Researcher: The target is a nucleotidase from a Nitrososphaeria archaeon, possibly just one domain of it: MTQLFRLGMRISIDLDGVLSDSMGLWIQIWNASNYPKLNYEDISEWDFWRRLGLDEKRFSEIFDEVWSNWEKLQPLEQDVAQAVDKLNEIGVVDIVTGRPNRNRPYIVKWLNKHGIKYRRLLIGVEKKSSYLYDVYIDDSPIQALEVSSIGRIFLLRDQPWNRHVEPNKFIRRIRSLAEAYKVLLSQL

The starting design is a 63-residue minibinder: SDVTVITSDGEEIPEEEALLDAKIFEILDKIAATASPEEVERVAKLLPPEYARTLRGKAARAQ

Co-folded model of the target and the binder:
Amino acid sequence: MTQLFRLGMRISIDLDGVLSDSMGLWIQIWNASNYPKLNYEDISEWDFWRRLGLDEKRFSEIFDEVWSNWEKLQPLEQDVAQAVDKLNEIGVVDIVTGRPNRNRPYIVKWLNKHGIKYRRLLIGVEKKSSYLYDVYIDDSPIQALEVSSIGRIFLLRDQPWNRHVEPNKFIRRIRSLAEAYKVLLSQL
Amino acid sequence: SDVTVITSDGEEIPEEEALLDAKIFEILDKIAATASPEEVERVAKLLPPEYARTLRGKAARAQ
Repeated sequence: MTQLFRLGMRISIDLDGVLSDSMGLWIQIWNASNYPKLNYEDISEWDFWRRLGLDEKRFSEIFDEVWSNWEKLQPLEQDVAQAVDKLNEIGVVDIVTGRPNRNRPYIVKWLNKHGIKYRRLLIGVEKKSSYLYDVYIDDSPIQALEVSSIGRIFLLRDQPWNRHVEPNKFIRRIRSLAEAYKVLLSQL
Repeated sequence: SDVTVITSDGEEIPEEEALLDAKIFEILDKIAATASPEEVERVAKLLPPEYARTLRGKAARAQ
């Protein structure tokens, strides 16, 4: 496909909740030994764990278990690798995650297992706007506001914890990673 | 710093290289926004391939 207007895009793709079904496995691990039992669609805000009485450390320990079990961790959709391949046709793709560096070996293995093709993997990034891209694909309401403030395209991957985020000229909601390619092409 | 940057081959590179990319990209935005197509092509021929592709794409989108 020849899309002259899309050549040379620089694209940032998030890991958890965009490529990997990390909250699905987090909930499975939580439900095995903890109460209240959680349903995916009930995770209605970014910091939902505060209402469970958890501190950030406990939330992160379960997330560490998610990644140490990377072999069980499913892609968010069956076609995430193909969706990333389409994005590589129109630009340079970096994977940019806030995940801590202690999860690095599992993240690298997971990306390789699922055939995700990328230029660079950036790990431990809290402020994604510091690494300038044309397009940011992410599920975080916090990142959506941050990126919008620097006037860059943010494709918000629809998740229960971000349903409150209102679209604007920079923020577009997508329901699958495959939609990202279509949305970017349609802006020609 | 806390940020690790890894190539697809597993090589770790300095975070400052990724930050430098961001600065270069900002300059390419300015060139694409202000230069004629002829000037863009002259500049692109002097750039490493990845940056040349980025500049040409930005200029095409700006037209």

How does it sit on the target?

Modeller: All structures and outcomes here are computed predictions, not assay measurements. The binder's N-terminal strand pairs with a target strand, with backbone hydrogen bonds from binder Thr4 and Ile6 to target Ile123 and Leu121. The binder's first helix lies along the target loop from Tyr131 to Asp134. Binder Asp21 and Glu50 form salt bridges with target Arg10 and Arg119, and the binder's third helix reaches target Phe5, Met9 and Asp134.

Researcher: Binder Asp2, in the N-terminal loop, hydrogen-bonds through its backbone to target Asn101. Does D2K improve binding, or is it a liability?

Modeller: Neither; it's predicted to be neutral, so the parent sequence stays. Lys2 keeps the hydrogen bond, and binder Val3 and Thr4 gain contacts with target Tyr131 and Arg104. A backbone interaction can survive a change of side chain, which may explain why reversing the charge matters so little.

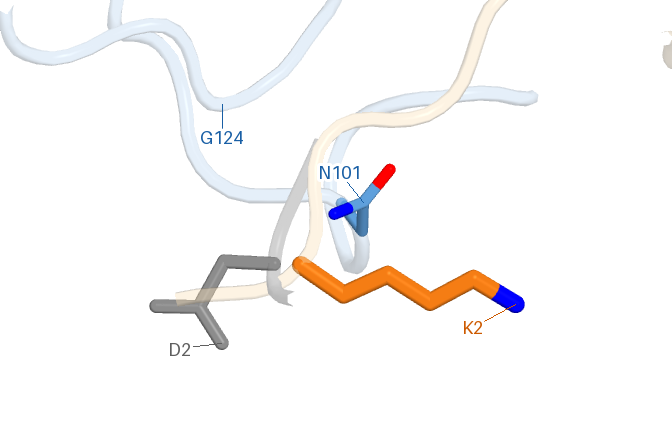
D2K near target Asn101 and Gly124, with the old side chain gray, the new one orange and target residues blue. Dashes in these pictures mark polar contacts in a single prediction; the text follows the consensus of the predictions, so the two can differ.

Researcher: Arg53, in the binder's third helix, only grazes target Leu7 and Gly8. After R53N, how well does this binder bind?

Modeller: Probably about as well as before, and the substitution isn't kept. Asn53 brushes target Phe5 and Gly8, while binder Arg61 loses its salt bridge with target Asp134. Position 53 seems too peripheral to contribute much.

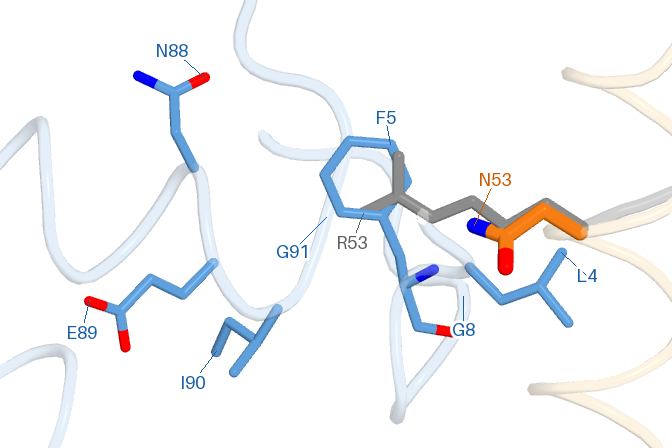
R53N beside target Phe5, Gly8 and the stretch from Asn88 to Gly91.

Researcher: Ala60, further along that helix, rests against target Phe5. Does A60L make the association less stable?

Modeller: No, predicted stability is about the same, and Ala60 stays. Leu60 gives up Phe5 and only skims target Arg6. The larger hydrophobic side chain apparently finds no pocket to fill.

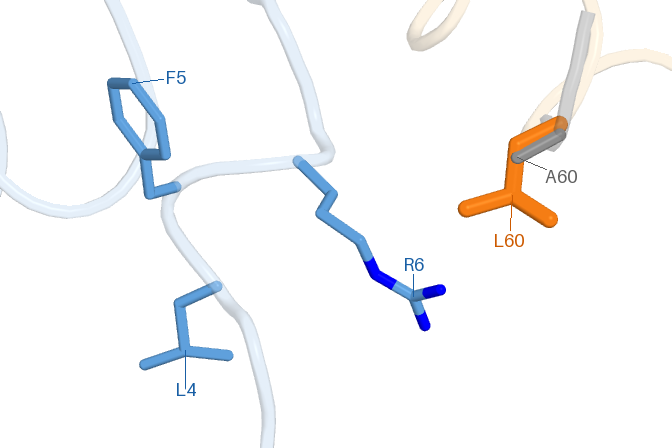
A60L with target Leu4, Phe5 and Arg6.

Researcher: Leu19, in the binder's first helix, lies against target Tyr131. Would the binder bind better or worse after L19A?

Modeller: Worse, according to the prediction, so this candidate is dropped. Ala19 makes no lasting target contact. Binder Ala18 also loses Tyr131, though Val3 picks it up, and binder Glu50 loses its salt bridge with target Arg10. A methyl group is probably too short to reach the tyrosine ring and steady the helix there.

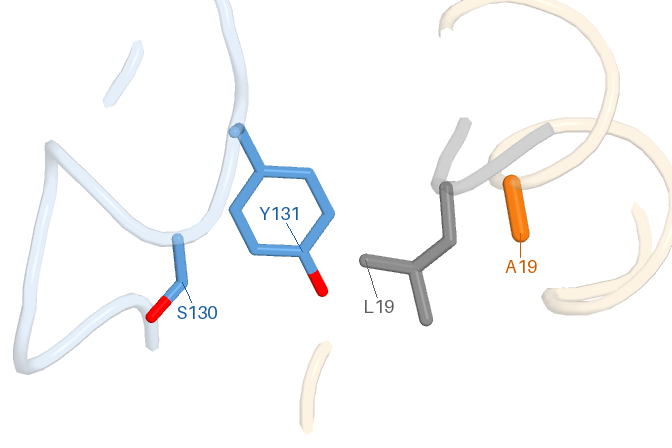
L19A next to target Ser130 and Tyr131.

Researcher: One turn on, binder Ala22 touches target Leu132. Can A22S be regarded as beneficial for engaging the target?

Modeller: Yes, it is predicted to be beneficial, and this candidate becomes the parent sequence. Ser22 keeps the contact and adds a hydrogen bond to the Leu132 backbone, although binder Glu15 no longer lies against target Tyr131. The likely advantage is that serine satisfies a polar backbone group in the target loop while adding very little bulk.

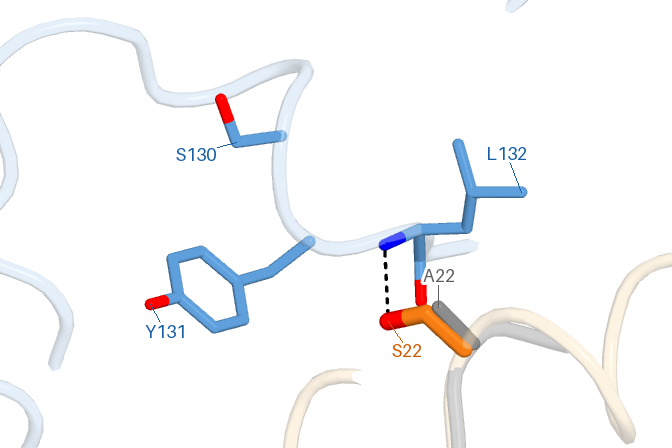
A22S with target Ser130, Tyr131 and Leu132.

Researcher: So Ser22 now both touches and hydrogen-bonds to target Leu132. Does S22N improve affinity?

Modeller: No, predicted affinity drops, and serine stays. Asn22 hydrogen-bonds to the backbone of target Ser130 as well as Leu132 and presses against Tyr131 and Leu132, while binder Glu15 regains its packing with Tyr131. Those contacts don't account for the drop. Perhaps the larger amide fits poorly between helix and loop; extra hydrogen bonds need not mean a better fit.

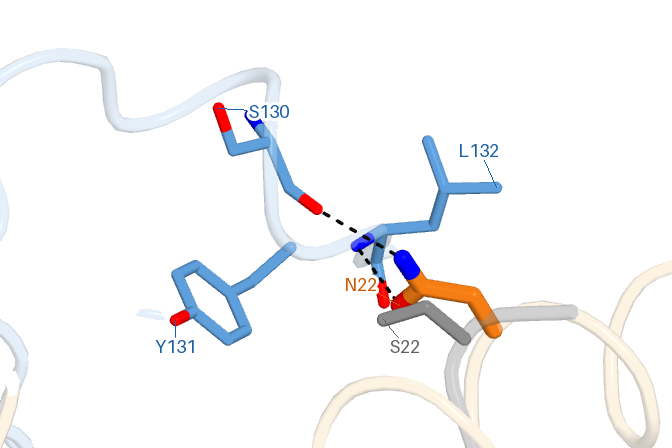
S22N with target Ser130, Tyr131 and Leu132.

Researcher: Ser36 is in a binder loop and has no persistent contact with the target. Is S36T an improvement or a liability?

Modeller: Neither; it comes out neutral in the prediction and isn't adopted. Thr36 also stays clear of the target, so its extra methyl group presumably has nothing there to act on.

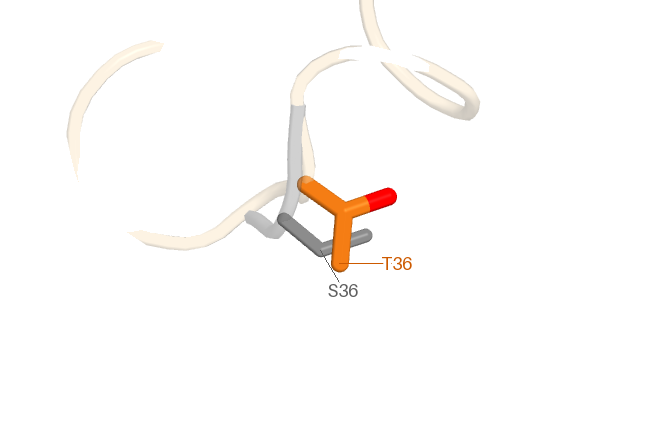
S36T, with no target residue near enough to be drawn.

Researcher: Back to binder Asp2 and its backbone hydrogen bond with target Asn101. How well does the binder bind after D2R?

Modeller: Probably about as well as before, so Asp2 remains. Arg2 preserves the bond, and far away binder Ala60 loses touch with target Phe5. Aspartate, lysine and arginine all serve, which suggests that the backbone is what counts here.

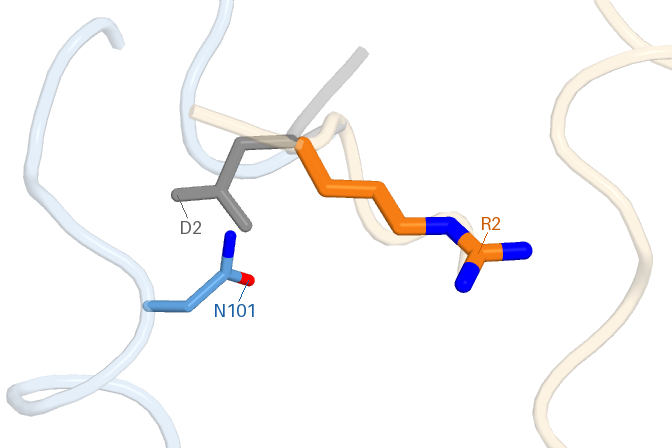
D2R beside target Asn101.

Researcher: In the current parent sequence, binder Arg53 leans on target Leu7. Does R53H destabilize the association?

Modeller: No, the modelled stability is about the same, and the parent sequence is unchanged. His53 makes only a glancing contact with target Gly8, and binder Ala60 again leaves target Phe5. Neither of the lost contacts appears to carry much weight.

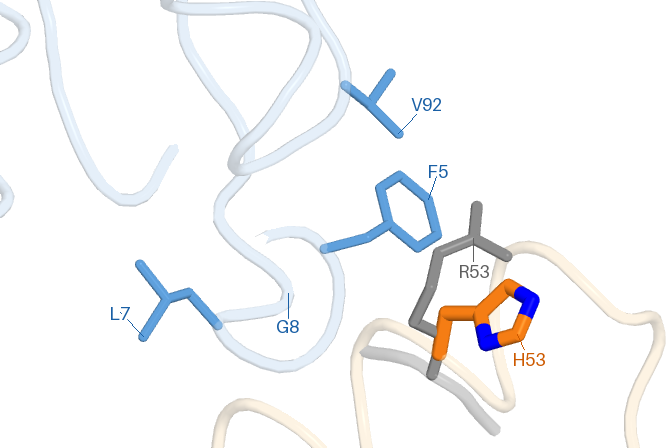
R53H with target Phe5, Leu7, Gly8 and Val92.

Researcher: Lys58, in the binder's third helix, forms a salt bridge with target Asp134 and sits near the positive charge of target Arg152. Would binding be better or worse after K58A?

Modeller: Better, by the prediction, so K58A joins A22S in the parent sequence. Ala58 has just a faint contact with target Leu7. Binder Thr54 now meets target Arg10, and binder Arg61 hydrogen-bonds to the Leu7 backbone, though binder Asp21 comes near the like-charged target Asp94. Removing the lysine plausibly relieves repulsion from Arg152 and lets the helix settle, outweighing the lost salt bridge.

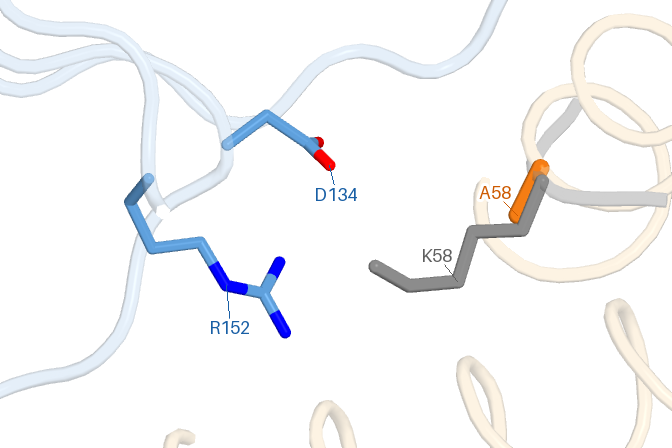
K58A with target Asp134 and Arg152.

Researcher: Binder Ser22 now nestles against target Tyr131 and Leu132, still bonded to the Leu132 backbone. Is S22L beneficial for target engagement?

Modeller: No, it is predicted to be strongly detrimental, and it is discarded. Leu22 touches both residues, but its side chain cannot make the hydrogen bond. Binder Glu26 also loses target Leu132, and Glu50 loses target Val92. Limited room and a need for a polar group would fit the whole series: serine does best, while alanine lacks the bond, asparagine is too large, and leucine has both drawbacks.

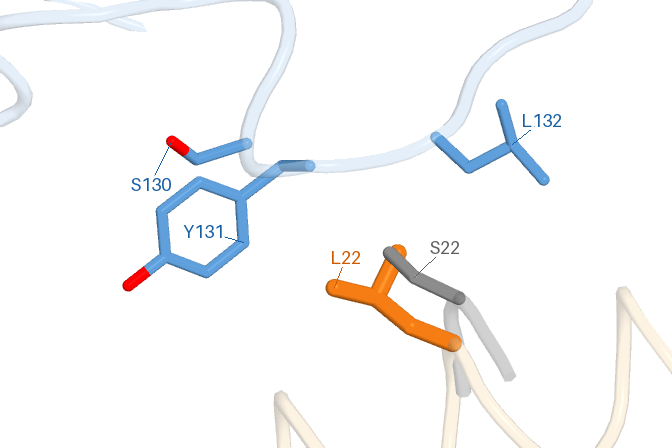
S22L with target Ser130, Tyr131 and Leu132.

Researcher: Phe25, in the binder's first helix, sits among target Arg10, Leu132, Tyr133 and Asp134. Does F25Y raise affinity?

Modeller: No, affinity is expected to fall, so Phe25 stays. Tyr25 keeps Arg10 and hydrogen-bonds to target Arg119, but loses Leu132, Tyr133 and Asp134. Binder Asp21 loses its salt bridge with Arg10, and Glu26 leaves Leu132. Accommodating the hydroxyl seems to shift the ring out of its seat.

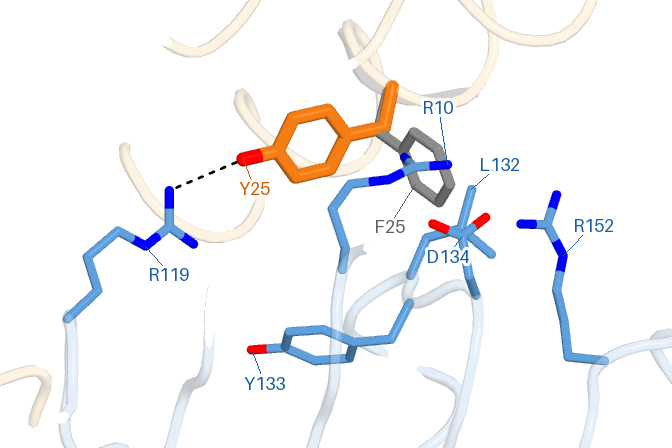
F25Y among target Arg10, Arg119, Leu132, Tyr133, Asp134 and Arg152.

Researcher: Next to it, binder Glu26 lies against target Leu132. Does E26D help binding or hurt it?

Modeller: Neither; the predicted effect is neutral, and Glu26 is retained. Asp26 still reaches Leu132, and binder Thr4 gains a contact with target Arg104. With the charge and the local contact preserved, the shorter side chain appears to be enough.

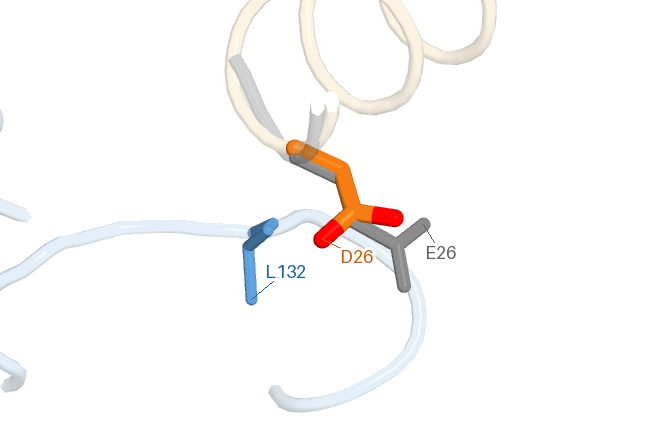
E26D beside target Leu132.

Researcher: Take binder Phe25 again, between target Arg10 and the loop from Leu132 to Asp134. After F25D, how well does it bind?

Modeller: Probably far less well than before, and the candidate is dropped. Asp25 touches Arg10 and forms a salt bridge with it, but the loop contacts vanish, as do binder Asp21's salt bridges with Arg10 and Arg119. The new charge may compete with Asp21 while leaving the ring's space empty. As with tyrosine, a new polar interaction doesn't seem to repay the lost packing.

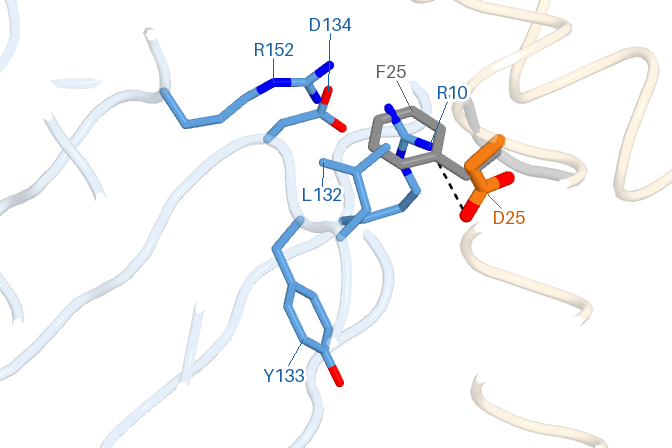
F25D among target Arg10, Leu132, Tyr133, Asp134 and Arg152.

Researcher: Binder Leu19 still rests on target Tyr131. Does L19F make the association less stable?

Modeller: No, computed stability is about the same, so Leu19 stays. Phe19 also lies against Tyr131, while binder Ser8 loses its contact with target Tyr118. Given the alanine result, this position seems to need enough hydrophobic bulk to reach the tyrosine, with no clear bonus for an aromatic ring.

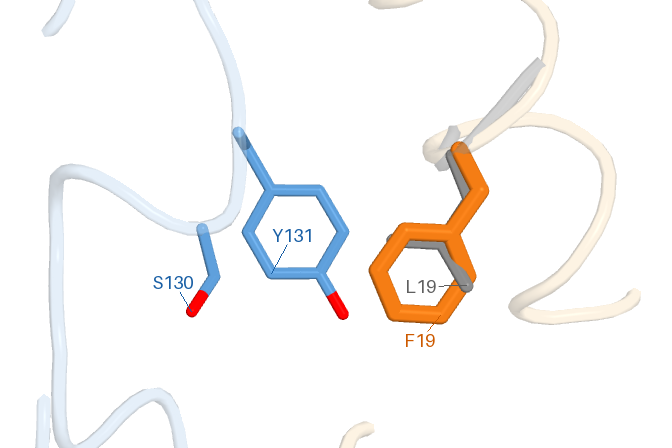
L19F next to target Ser130 and Tyr131.

Researcher: Which design is best overall?

Modeller: The one carrying A22S and K58A. Its predicted binding is far better than the starting design's, and its interface is modelled with confidence.

Its sequence is: SDVTVITSDGEEIPEEEALLDSKIFEILDKIAATASPEEVERVAKLLPPEYARTLRGAAARAQ

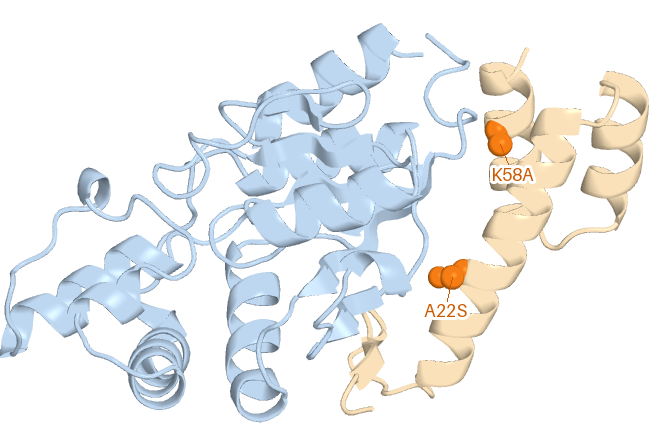
The final complex, with the target pale blue, the binder pale orange and the side chains that differ from the start as orange spheres.

Researcher: What does this target want from a binder?

Modeller: The predictions favor a first helix fitted closely to the target's Tyr131 to Asp134 loop. On the binder, that means a large hydrophobic residue at 19, leucine or phenylalanine, against Tyr131; a small serine at 22 bonding to the Leu132 backbone; and phenylalanine at 25 between that loop and Arg10. At 58, near target Arg152, they favor alanine over lysine.

The modelled interface also relies on strand pairing through binder Thr4 and Ile6, and on acidic Asp21 and Glu50 facing target Arg10 and Arg119, though no candidate varies those residues. Binder positions 2, 26, 36, 53 and 60 tolerate the substitutions tried. The predictions argue against shrinking 19 to alanine, putting anything bulkier than serine at 22, or trading the ring packing at 25 for a hydrogen bond or salt bridge.